# A nanobody against a PTS lactose/cellobiose transporter subunit IIA

The binder covers a mostly helical surface of the PTS lactose/cellobiose transporter subunit IIA from Rossellomorea marisflavi. Two helical stretches and the loop between them present a mix of hydrophobic, polar and charged side chains. All structures and outcomes here come from computational modelling, so they are plausible predictions that no experiment has checked.

Target sequence: MLSMEENAFAIILKGGNGKSFAMEAIREAKNGNIDKAHALMNKASAELVAAHHLQSDMIRNEVNGTPQPISLLLIHAQDHLMNALTVKDMAGEMIDMYDKMNQGGLLRG

Starting nanobody: EVKLVESGGGLVQPGGSLRLSCAASGSTFRFQLMGWYRQTPGKQRDLVADINIFGQTKYGDSVKGRFTISRDNTKNTVYLQMNSLKPEDTAVYYCYGALGVFVKYWGQGTQVTVSS

Structure prediction before any mutation:
């Protein structure tokens, strides 16, 4: 098993990657590239699923009686993950909105 | 106040089935992990099953293939379908929900008894 610090770093990295893919997906949808936006959202999902899996493992370890020390690194990692999940959810709604605009001929590119 | 409320426990014959449910009340929290642990007197709690917001699941070895966990994120509710029940499944089943690594909520438990 990875150390707490290694897990926290992996969560930060995967959360950041997921957020970046979701933001890029919004930009592609804005430009009318709806299929590419969905492909980028799939990549965002894959990163966030992996990050959440690591968090789920840490939760289970806490329940099984070996408490993790509270650290600023771990708090920061969880902040990154929650922020990225929120961004991904909002990106999905925005892509749907741009998709409707594209079907109505309101988008360029 | 956040409360987890279990239902569906009871007495059943070996080979029978039960469906447990657990609903969060007093909040619209979306738990990152929800699931069930069970405990028999004098023993440690054992993981039965849990499920995260993406639907990824983990099962205890003794229940894999017989139990199925599912969740409804919109209702903050988790369900456990228990099939092919055995006397060794007799325990108090506790629902839990986690908000991040450090904050967990536990139900009061529901008794499941499997006997002839």
């Amino acid at each position: 098993m990875l150390s707490m610090e290694e897990n926290a770093f992996a969560i930060i990295l995967k959360g950041g990657n997921g957020k970046s893919f979701a933001m890029e997906a919004i930009r592609e949808a804005k430009n009318g590239n709806i299929d590419k936006a969905h492909a980028l959202m799939n990549k965002a999902s894959a990163e966030l699923v992996a990050a959440h899996h690591l968090q789920s493992d840490m939760i289970r370890n806490e329940v099984n009686g070996t408490p993790q020390p509270i650290s600023l690194l771990l708090i920061h990692a969880q902040d990154h993950l929650m922020n990225a999940l929120t961004v991904k959810d909002m990106a999905g709604e925005m892509i749907d909105m741009y998709d409707k605009m594209n079907q109505g001929g309101l988008l360029r590119g | 106040e956040v409360k987890l409320v279990e239902s569906g426990g009871g007495l059943v014959q070996p080979g029978g089935s039960l469906r447990l449910s657990c609903a969060a009340s007093g909040s619209t929290f979306r738990f990152q992990l929800m699931g069930w642990y069970r405990q028999t007197p004098g023993k440690q709690r054992d993981l039965v099953a849990d499920i995260n917001i993406f639907g990824q699941t983990k099962y205890g070895d003794s229940v894999k293939g017989r139990f199925t966990i599912s969740r409804d994120n919109t209702k903050n509710t988790v369900y456990l379908q228990m099939n092919s029940l055995k006397p060794e499944d007799t325990a108090v089943y506790y629902c839990y929900g986690a908000l991040g690594v450090f904050v967990k909520y536990w139900g009061q438990g529901t008794q499941v008894t499997v006997s002839s």

Numbering runs sequentially along each chain and follows no antibody scheme. Target residues are labelled as such; all others belong to the binder. Each mutant is built on and compared with the parent sequence, meaning the best design up to that point.

## D50N + G100P + F102K

Q: What happens with D50N in CDR2 and G100P + F102K in CDR3?

A: The mutant is a far poorer predicted binder, with no reliable placement on the target. In the parent, Asp50 forms a salt bridge with target Arg60, Gly100 grazes the surface, and Phe102 lies against target Pro69, Ile70 and Leu74. Losing the charge pair, stiffening the loop or putting lysine on a hydrophobic patch could each be responsible.

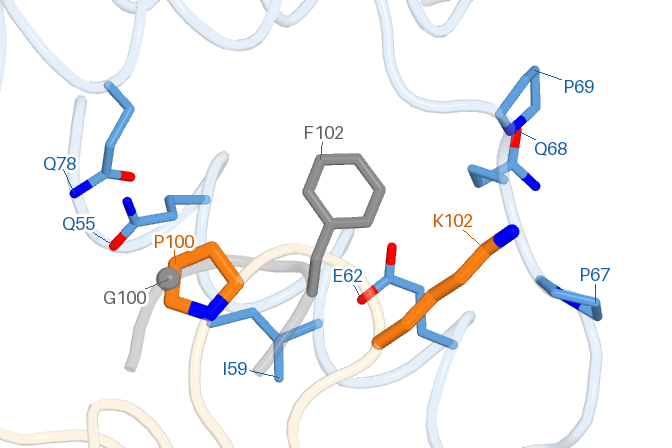
F102K and G100P, with old side chains gray, new ones orange and target residues, including Gln55, Glu62 and Pro69, blue. Here and below, any dashes link polar atoms that lie close in one sampled model; the text goes by what most predictions agree on, which may be fewer bonds.

## N52W + Y96W

Q: How does the binder take two tryptophans, in CDR2 and CDR3?

A: The modelled interface deteriorates. Trp52 keeps contact with target His52 and reaches target Leu85, but gives up Asn52's hydrogen bond to target Ser56. Trp96 rests on target Ile59 and Val63, where tyrosine only brushed the valine. Asp50 also loses its packing against target Arg60, so the added bulk may disturb its neighbours.

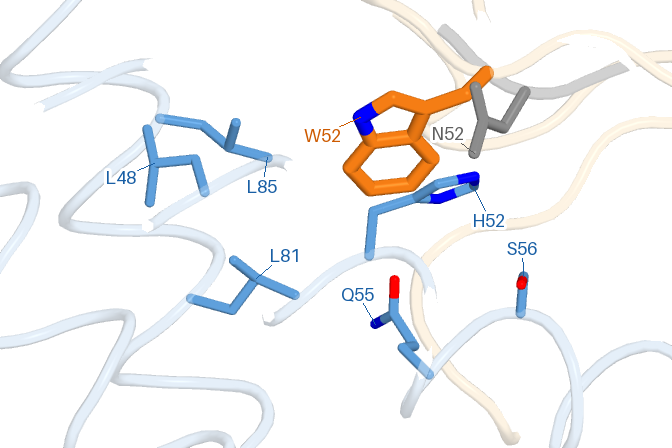
N52W beside target His52, Ser56 and Leu85.

## F54L

Q: What does leucine do in place of CDR2's Phe54?

A: Predicted binding is about the same, and the parent sequence stays. Leucine retains the contacts with target Leu48, Val49 and His52, though it falls short of target Leu85. This patch apparently accepts a hydrophobic side chain without a ring.

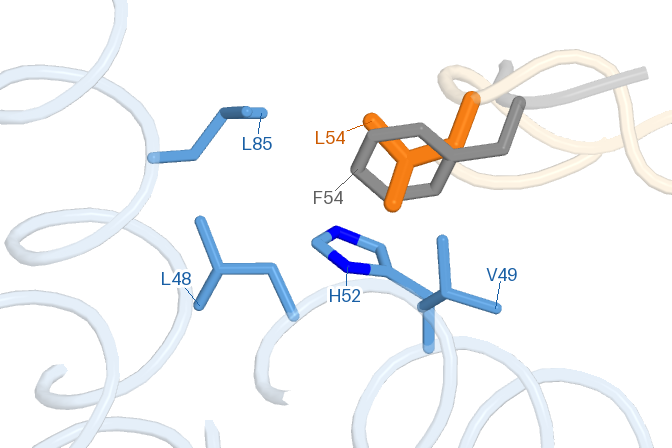
F54L with target Leu48, Val49, His52 and Leu85.

## Y96W + A98V

Q: What comes of enlarging two CDR3 side chains?

A: This mutant is expected to be a weaker binder. Trp96 again meets target Ile59 and Val63, and Val98 sits on the isoleucine as alanine did. Further along, Val101 loses contact with target Met58 and its backbone hydrogen bond to target Gln78. Extra bulk may shift the loop, though neither swap is tested alone.

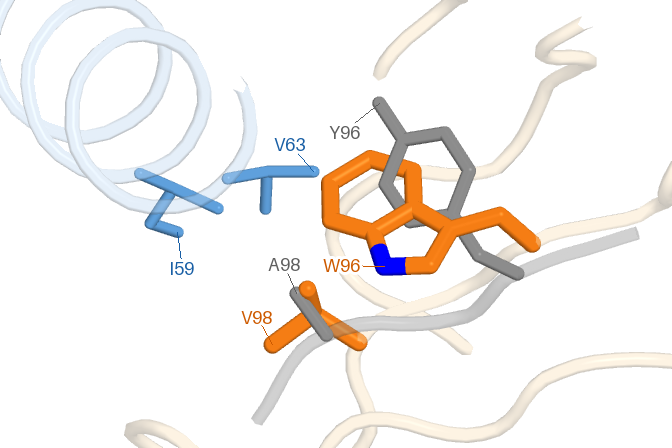
Y96W and A98V next to target Ile59 and Val63.

## V101T + K104V

Q: How does CDR3 fare with threonine at 101 and valine at 104?

A: The score hardly moves, so neither swap is kept. Thr101 preserves the backbone bond to target Gln78, and its hydroxyl adds hydrogen bonds to target Gln55 and Gln78. Val104 still touches target Val63 but loses lysine's salt bridge to target Glu62. Either the effects cancel or both are minor.

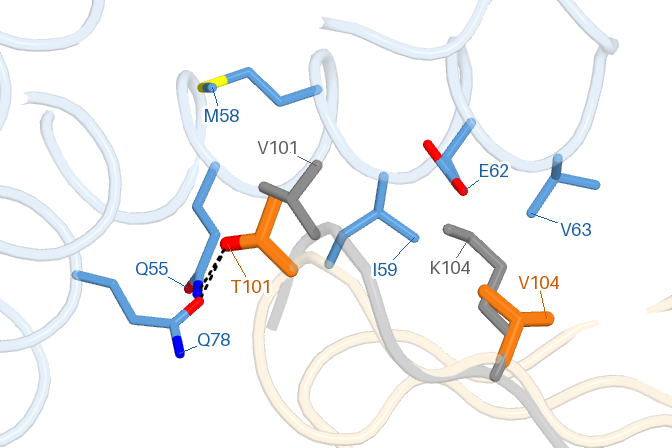
V101T and K104V among target Gln55, Met58, Glu62, Val63 and Gln78.

## Q32R

Q: What if Gln32 in CDR1 becomes arginine?

A: There is no clear predicted change, and the parent stands. Gln32 contacts target His52 and Met82, with a backbone hydrogen bond to the histidine. Arginine keeps the methionine contact but trades the histidine for target Gln55, suggesting some latitude here.

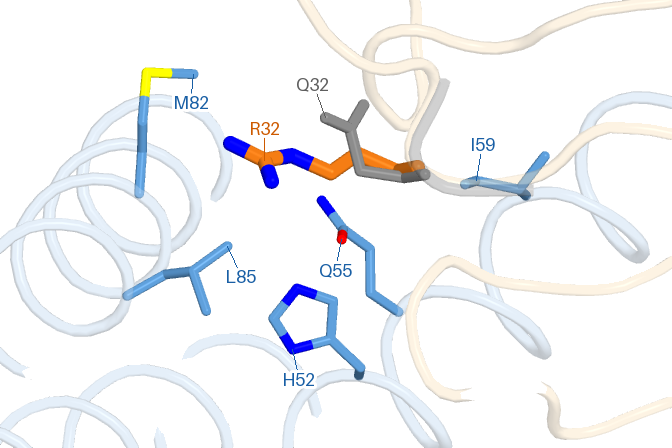
Q32R near target His52, Gln55 and Met82.

## D50L + Y96T

Q: What follows from leucine at 50 in CDR2 and threonine at 96 in CDR3?

A: A large predicted loss follows, and the binder finds no dependable position. Leucine cannot pair with the charge of target Arg60, while threonine shortens a side chain that only skims target Val63. The missing salt bridge is the likelier cause, but the swaps are not separated.

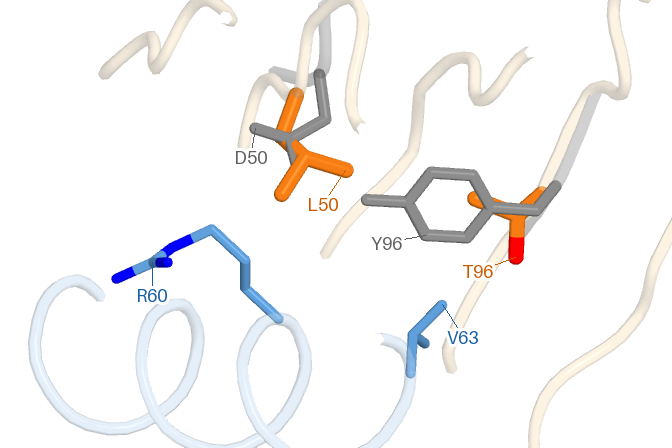
D50L and Y96T with target Arg60 and Val63.

## Q32S + N52F + I53Q

Q: How do Q32S in CDR1 and N52F + I53Q in CDR2 work together?

A: The mutant is inferior by the score. Ser32 exchanges glutamine's contacts for a hydrogen bond to target Gln55. Phe52 lies on target His52 but cannot bond to target Ser56, and Gln53 largely loses isoleucine's packing on target His52 and Leu85. As with Trp52, a ring at 52 accompanies lost packing between Asp50 and target Arg60, hinting that a small polar residue fits better.

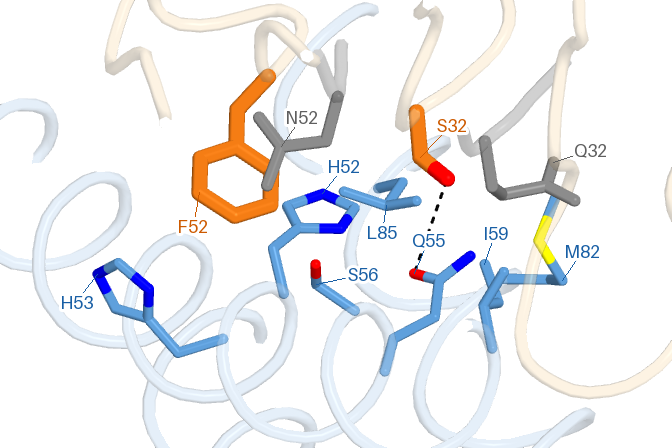
N52F and Q32S around target His52, Gln55, Ser56 and Met82.

## D50E

Q: What is the effect of lengthening CDR2's Asp50 to glutamate?

A: The result is a poorer predicted binder. The salt bridge to target Arg60 survives, but the binder's Lys58 now lies close to that arginine, bringing like charges together. Gln32 and Asn52 also lose their packing on target His52. Side-chain length seems to matter as well as charge.

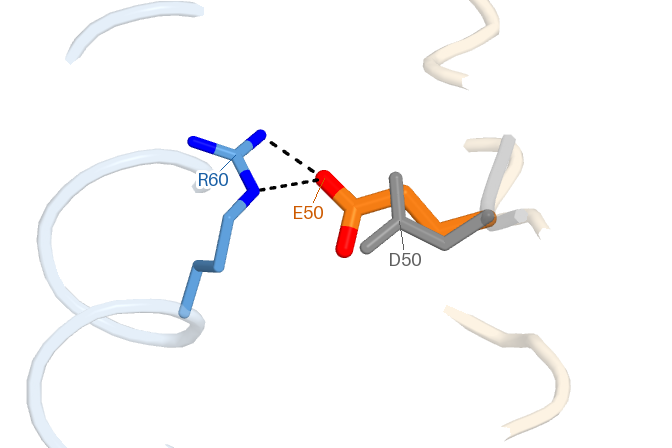
D50E facing target Arg60.

## I53W

Q: How does tryptophan serve in place of Ile53 in CDR2?

A: Expected binding stays level, and the swap is not adopted. Trp53 remains against target His52 and adds a backbone hydrogen bond to it, but lacks isoleucine's contact with target Leu85. The larger surface brings no evident benefit.

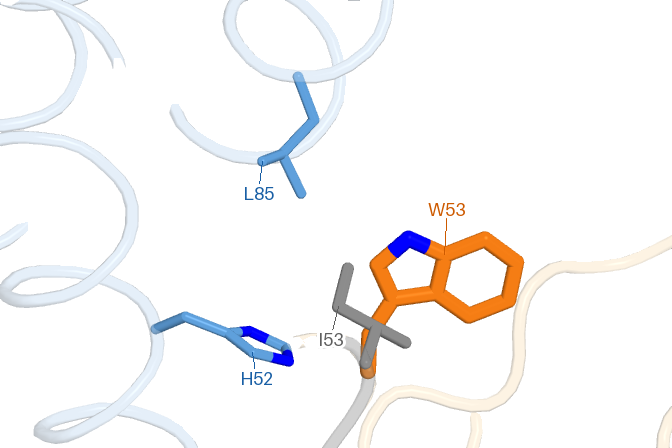
I53W beside target His52 and Leu85.

## D50A

Q: What happens when CDR2's Asp50 is trimmed to alanine?

A: The modelled interface deteriorates severely, leaving no trustworthy arrangement of the pair. Alanine removes the carboxylate that meets target Arg60, and this time no other swap shares the blame. Every neutral replacement tried here accompanies the same collapse, whereas glutamate keeps a defined interface, so the charge pair probably anchors the binder.

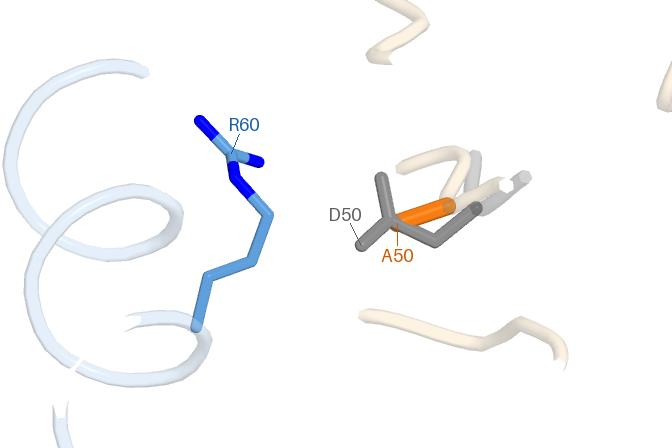
D50A opposite target Arg60.

## G100N

Q: What does asparagine do in place of Gly100 in CDR3?

A: It gives a predicted gain, and this mutant becomes the parent sequence. Like glycine, Asn100 only grazes target Gln55, Ile59 and Gln78. Elsewhere, Gln32 trades packing on target His52 for a hydrogen bond. These contacts do not readily explain the gain; a less flexible loop is one possibility.

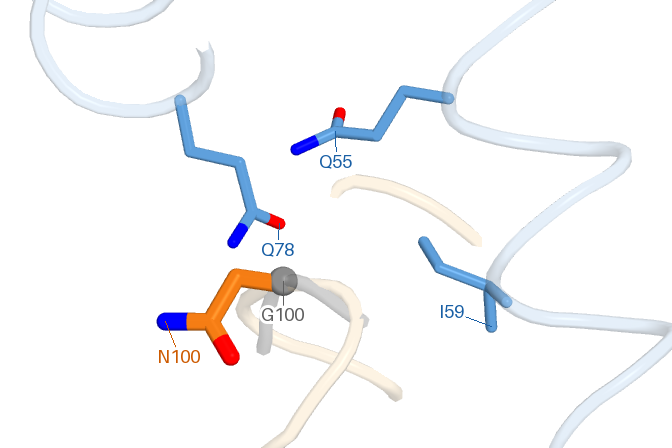
G100N near target Gln55, Ile59 and Gln78.

## A98F + N100T + K104V

Q: How does CDR3 respond to these three swaps?

A: The mutant is expected to be a much weaker binder. Phe98 extends from target Ile59 to Gln55, Thr100 only brushes target Gln78, and Val104 drops the salt bridge to target Glu62. Val101 loses its backbone bond to target Gln78, as it did in the mutant carrying Val98. Since K104V was tolerated alongside V101T, crowding at 98 or the loss of Asn100 looks more suspect.

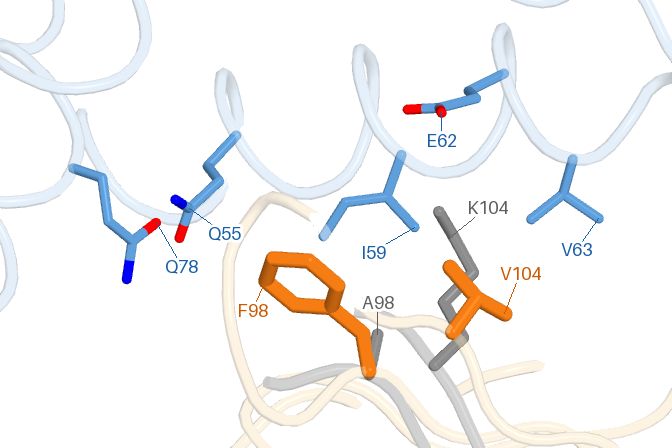
K104V and A98F with target Gln55, Ile59, Glu62 and Val63.

## F54M + K104S

Q: What results from methionine at 54 in CDR2 and serine at 104 in CDR3?

A: The modelled interface improves, and both swaps enter the parent sequence. Flexible Met54 covers target Leu48, Val49 and His52, while Arg30 takes up contact with target Leu85, which Phe54 used to touch. Gln56 gains a hydrogen bond to the backbone of target His53. Ser104 makes no lasting contact, so the bridge to target Glu62 appears dispensable. The credit cannot be divided between the swaps.

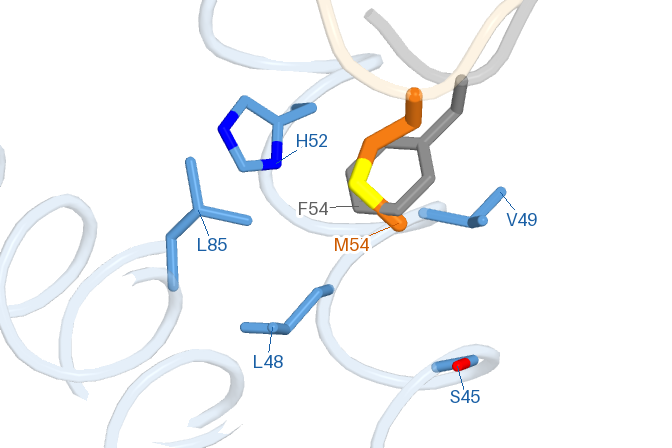
F54M against target Leu48, Val49, His52 and Leu85.

## M34I

Q: Does it matter whether CDR1 has methionine or isoleucine at 34?

A: The two are about equal by the score, and methionine stays. Neither has a stable contact with the target. Arg30 leaves target Leu85, and Val101 trades target Met58 for Gln68, to little net effect.

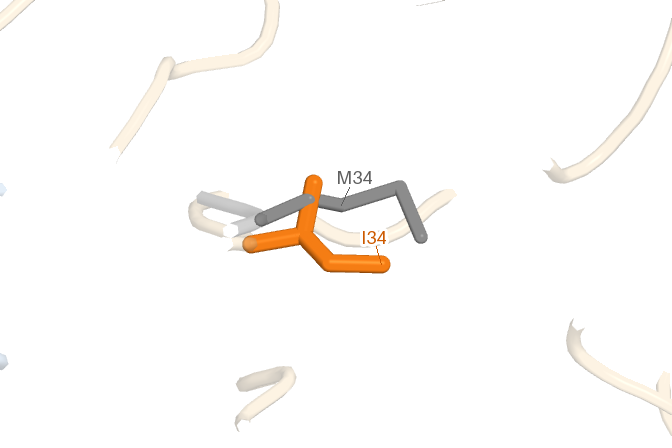
M34I, with no target residue near enough to be drawn.

## T28N + I53P + V103T

Q: What comes of one swap in each of CDR1, CDR2 and CDR3?

A: The mutant is a better predicted binder, and all three swaps carry forward. Positions 28 and 103 have no persistent target contact before or after, and Pro53 keeps target His52 while releasing target Leu85. Gln32 withdraws as Phe31 settles onto target Met82 and Leu85, and Leu99 joins it on the methionine. Reshaped loops may cover this hydrophobic patch better, though no single swap can be credited.

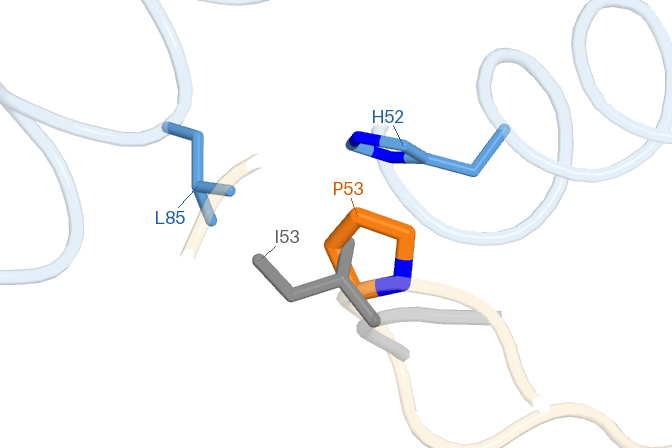
I53P with target His52 and Leu85.

## F31P + Q56G

Q: How does the binder fare with proline at 31 in CDR1 and glycine at 56 in CDR2?

A: It is far inferior by the score. Pro31 loses phenylalanine's hold on target Met82 and Leu85, and Gly56 loses glutamine's contact with target Val49 and its bond to the backbone of target His53. Leu99 also leaves target Met82. Both lost side chains may contribute, as may altered backbone shape.

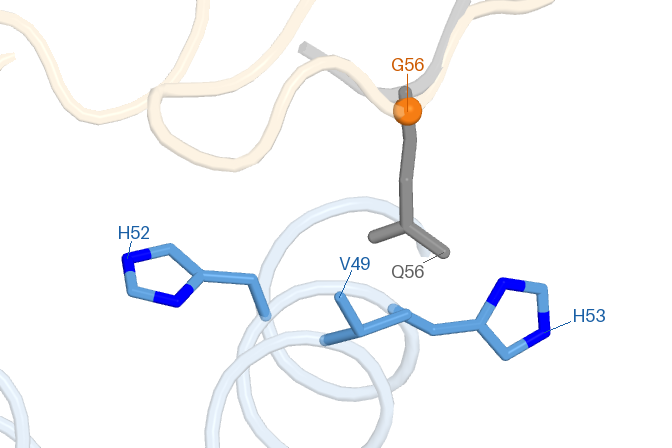
Q56G near target Val49, His52 and His53.

## L99I

Q: What if CDR3's Leu99 becomes isoleucine?

A: Predicted binding is essentially unchanged, so leucine remains. Both isomers rest against target Met82, whose flexible, nonpolar side chain seems to accommodate either branching pattern.

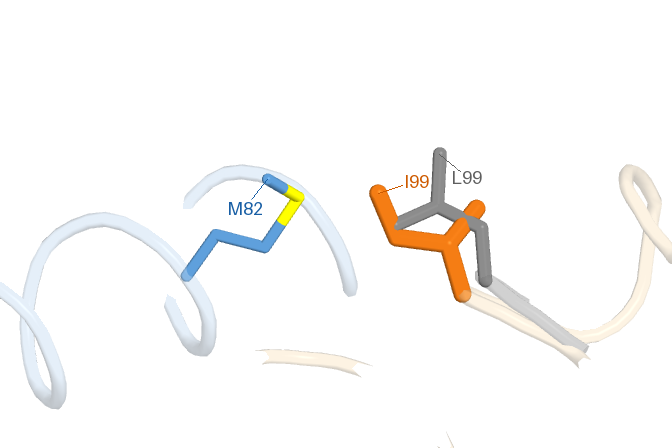
L99I beside target Met82.

## F31Y + Y96D

Q: What happens with tyrosine at 31 in CDR1 and aspartate at 96 in CDR3?

A: The predicted loss is large, and no credible binding arrangement emerges. In the parent, Phe31 lies on target Met82 and Leu85, and Tyr96 by now rests on target Ile59 and Val63. The swaps bring a hydroxyl to one hydrophobic patch and a charge to the other. Either could be costly to bury.

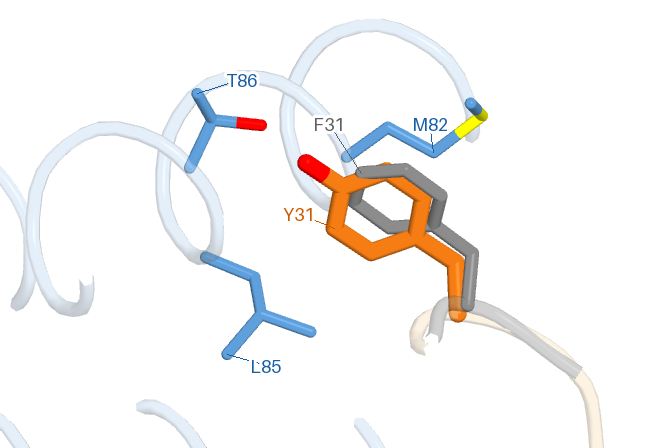
F31Y, laid onto the earlier design's pose, with target Met82, Leu85 and Thr86.

## What this target wants from a binder

The best design carries T28N + I53P + F54M + G100N + V103T + K104S. It is a far better predicted binder than the start, and its interface is modelled with confidence.

Final sequence: EVKLVESGGGLVQPGGSLRLSCAASGSNFRFQLMGWYRQTPGKQRDLVADINPMGQTKYGDSVKGRFTISRDNTKNTVYLQMNSLKPEDTAVYYCYGALNVFTSYWGQGTQVTVSS

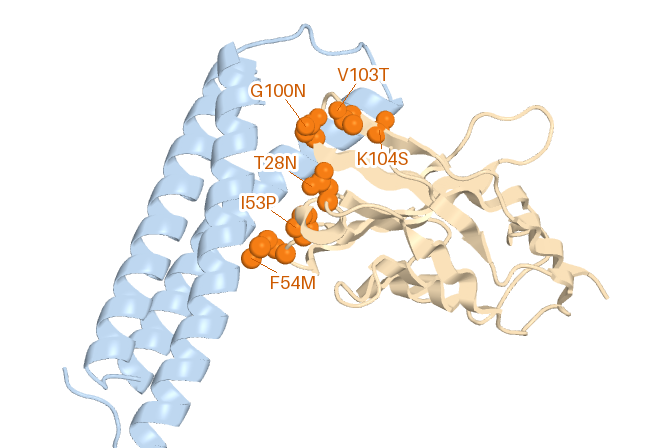
The whole final complex, with the target pale blue, the binder pale orange and side chains that differ from the start as orange spheres.

Above all, the predictions favor aspartate at 50, paired with target Arg60. Nearby, they favor small, polar Asn52 bonding to target Ser56, and Gln56 bonding to the backbone of target His53.

Hydrophobic contacts carry much of the remaining modelled interface. Phe31 and a leucine or isoleucine at 99 cover target Met82, with Phe31 also on target Leu85, beside a salt bridge from Arg30 to target Asp89. Methionine, leucine or phenylalanine at 54 suits target Leu48 and Val49. Tyr96 and a small Ala98 meet target Ile59, and framework Tyr37 and Trp106 flank target Val63. Phe102 lies on target Ile70, Leu74 and Ile75. Asparagine is preferred to glycine at 100, and Val101 holds a backbone bond to target Gln78. Position 104 needs no charge.

The predictions argue against neutralizing or lengthening Asp50. With less certainty, because these swaps come in combinations, they also disfavor rings at 52, added bulk at 96 or 98, stripping the side chain from 56, and proline or added polarity where the binder meets the target's hydrophobic patches.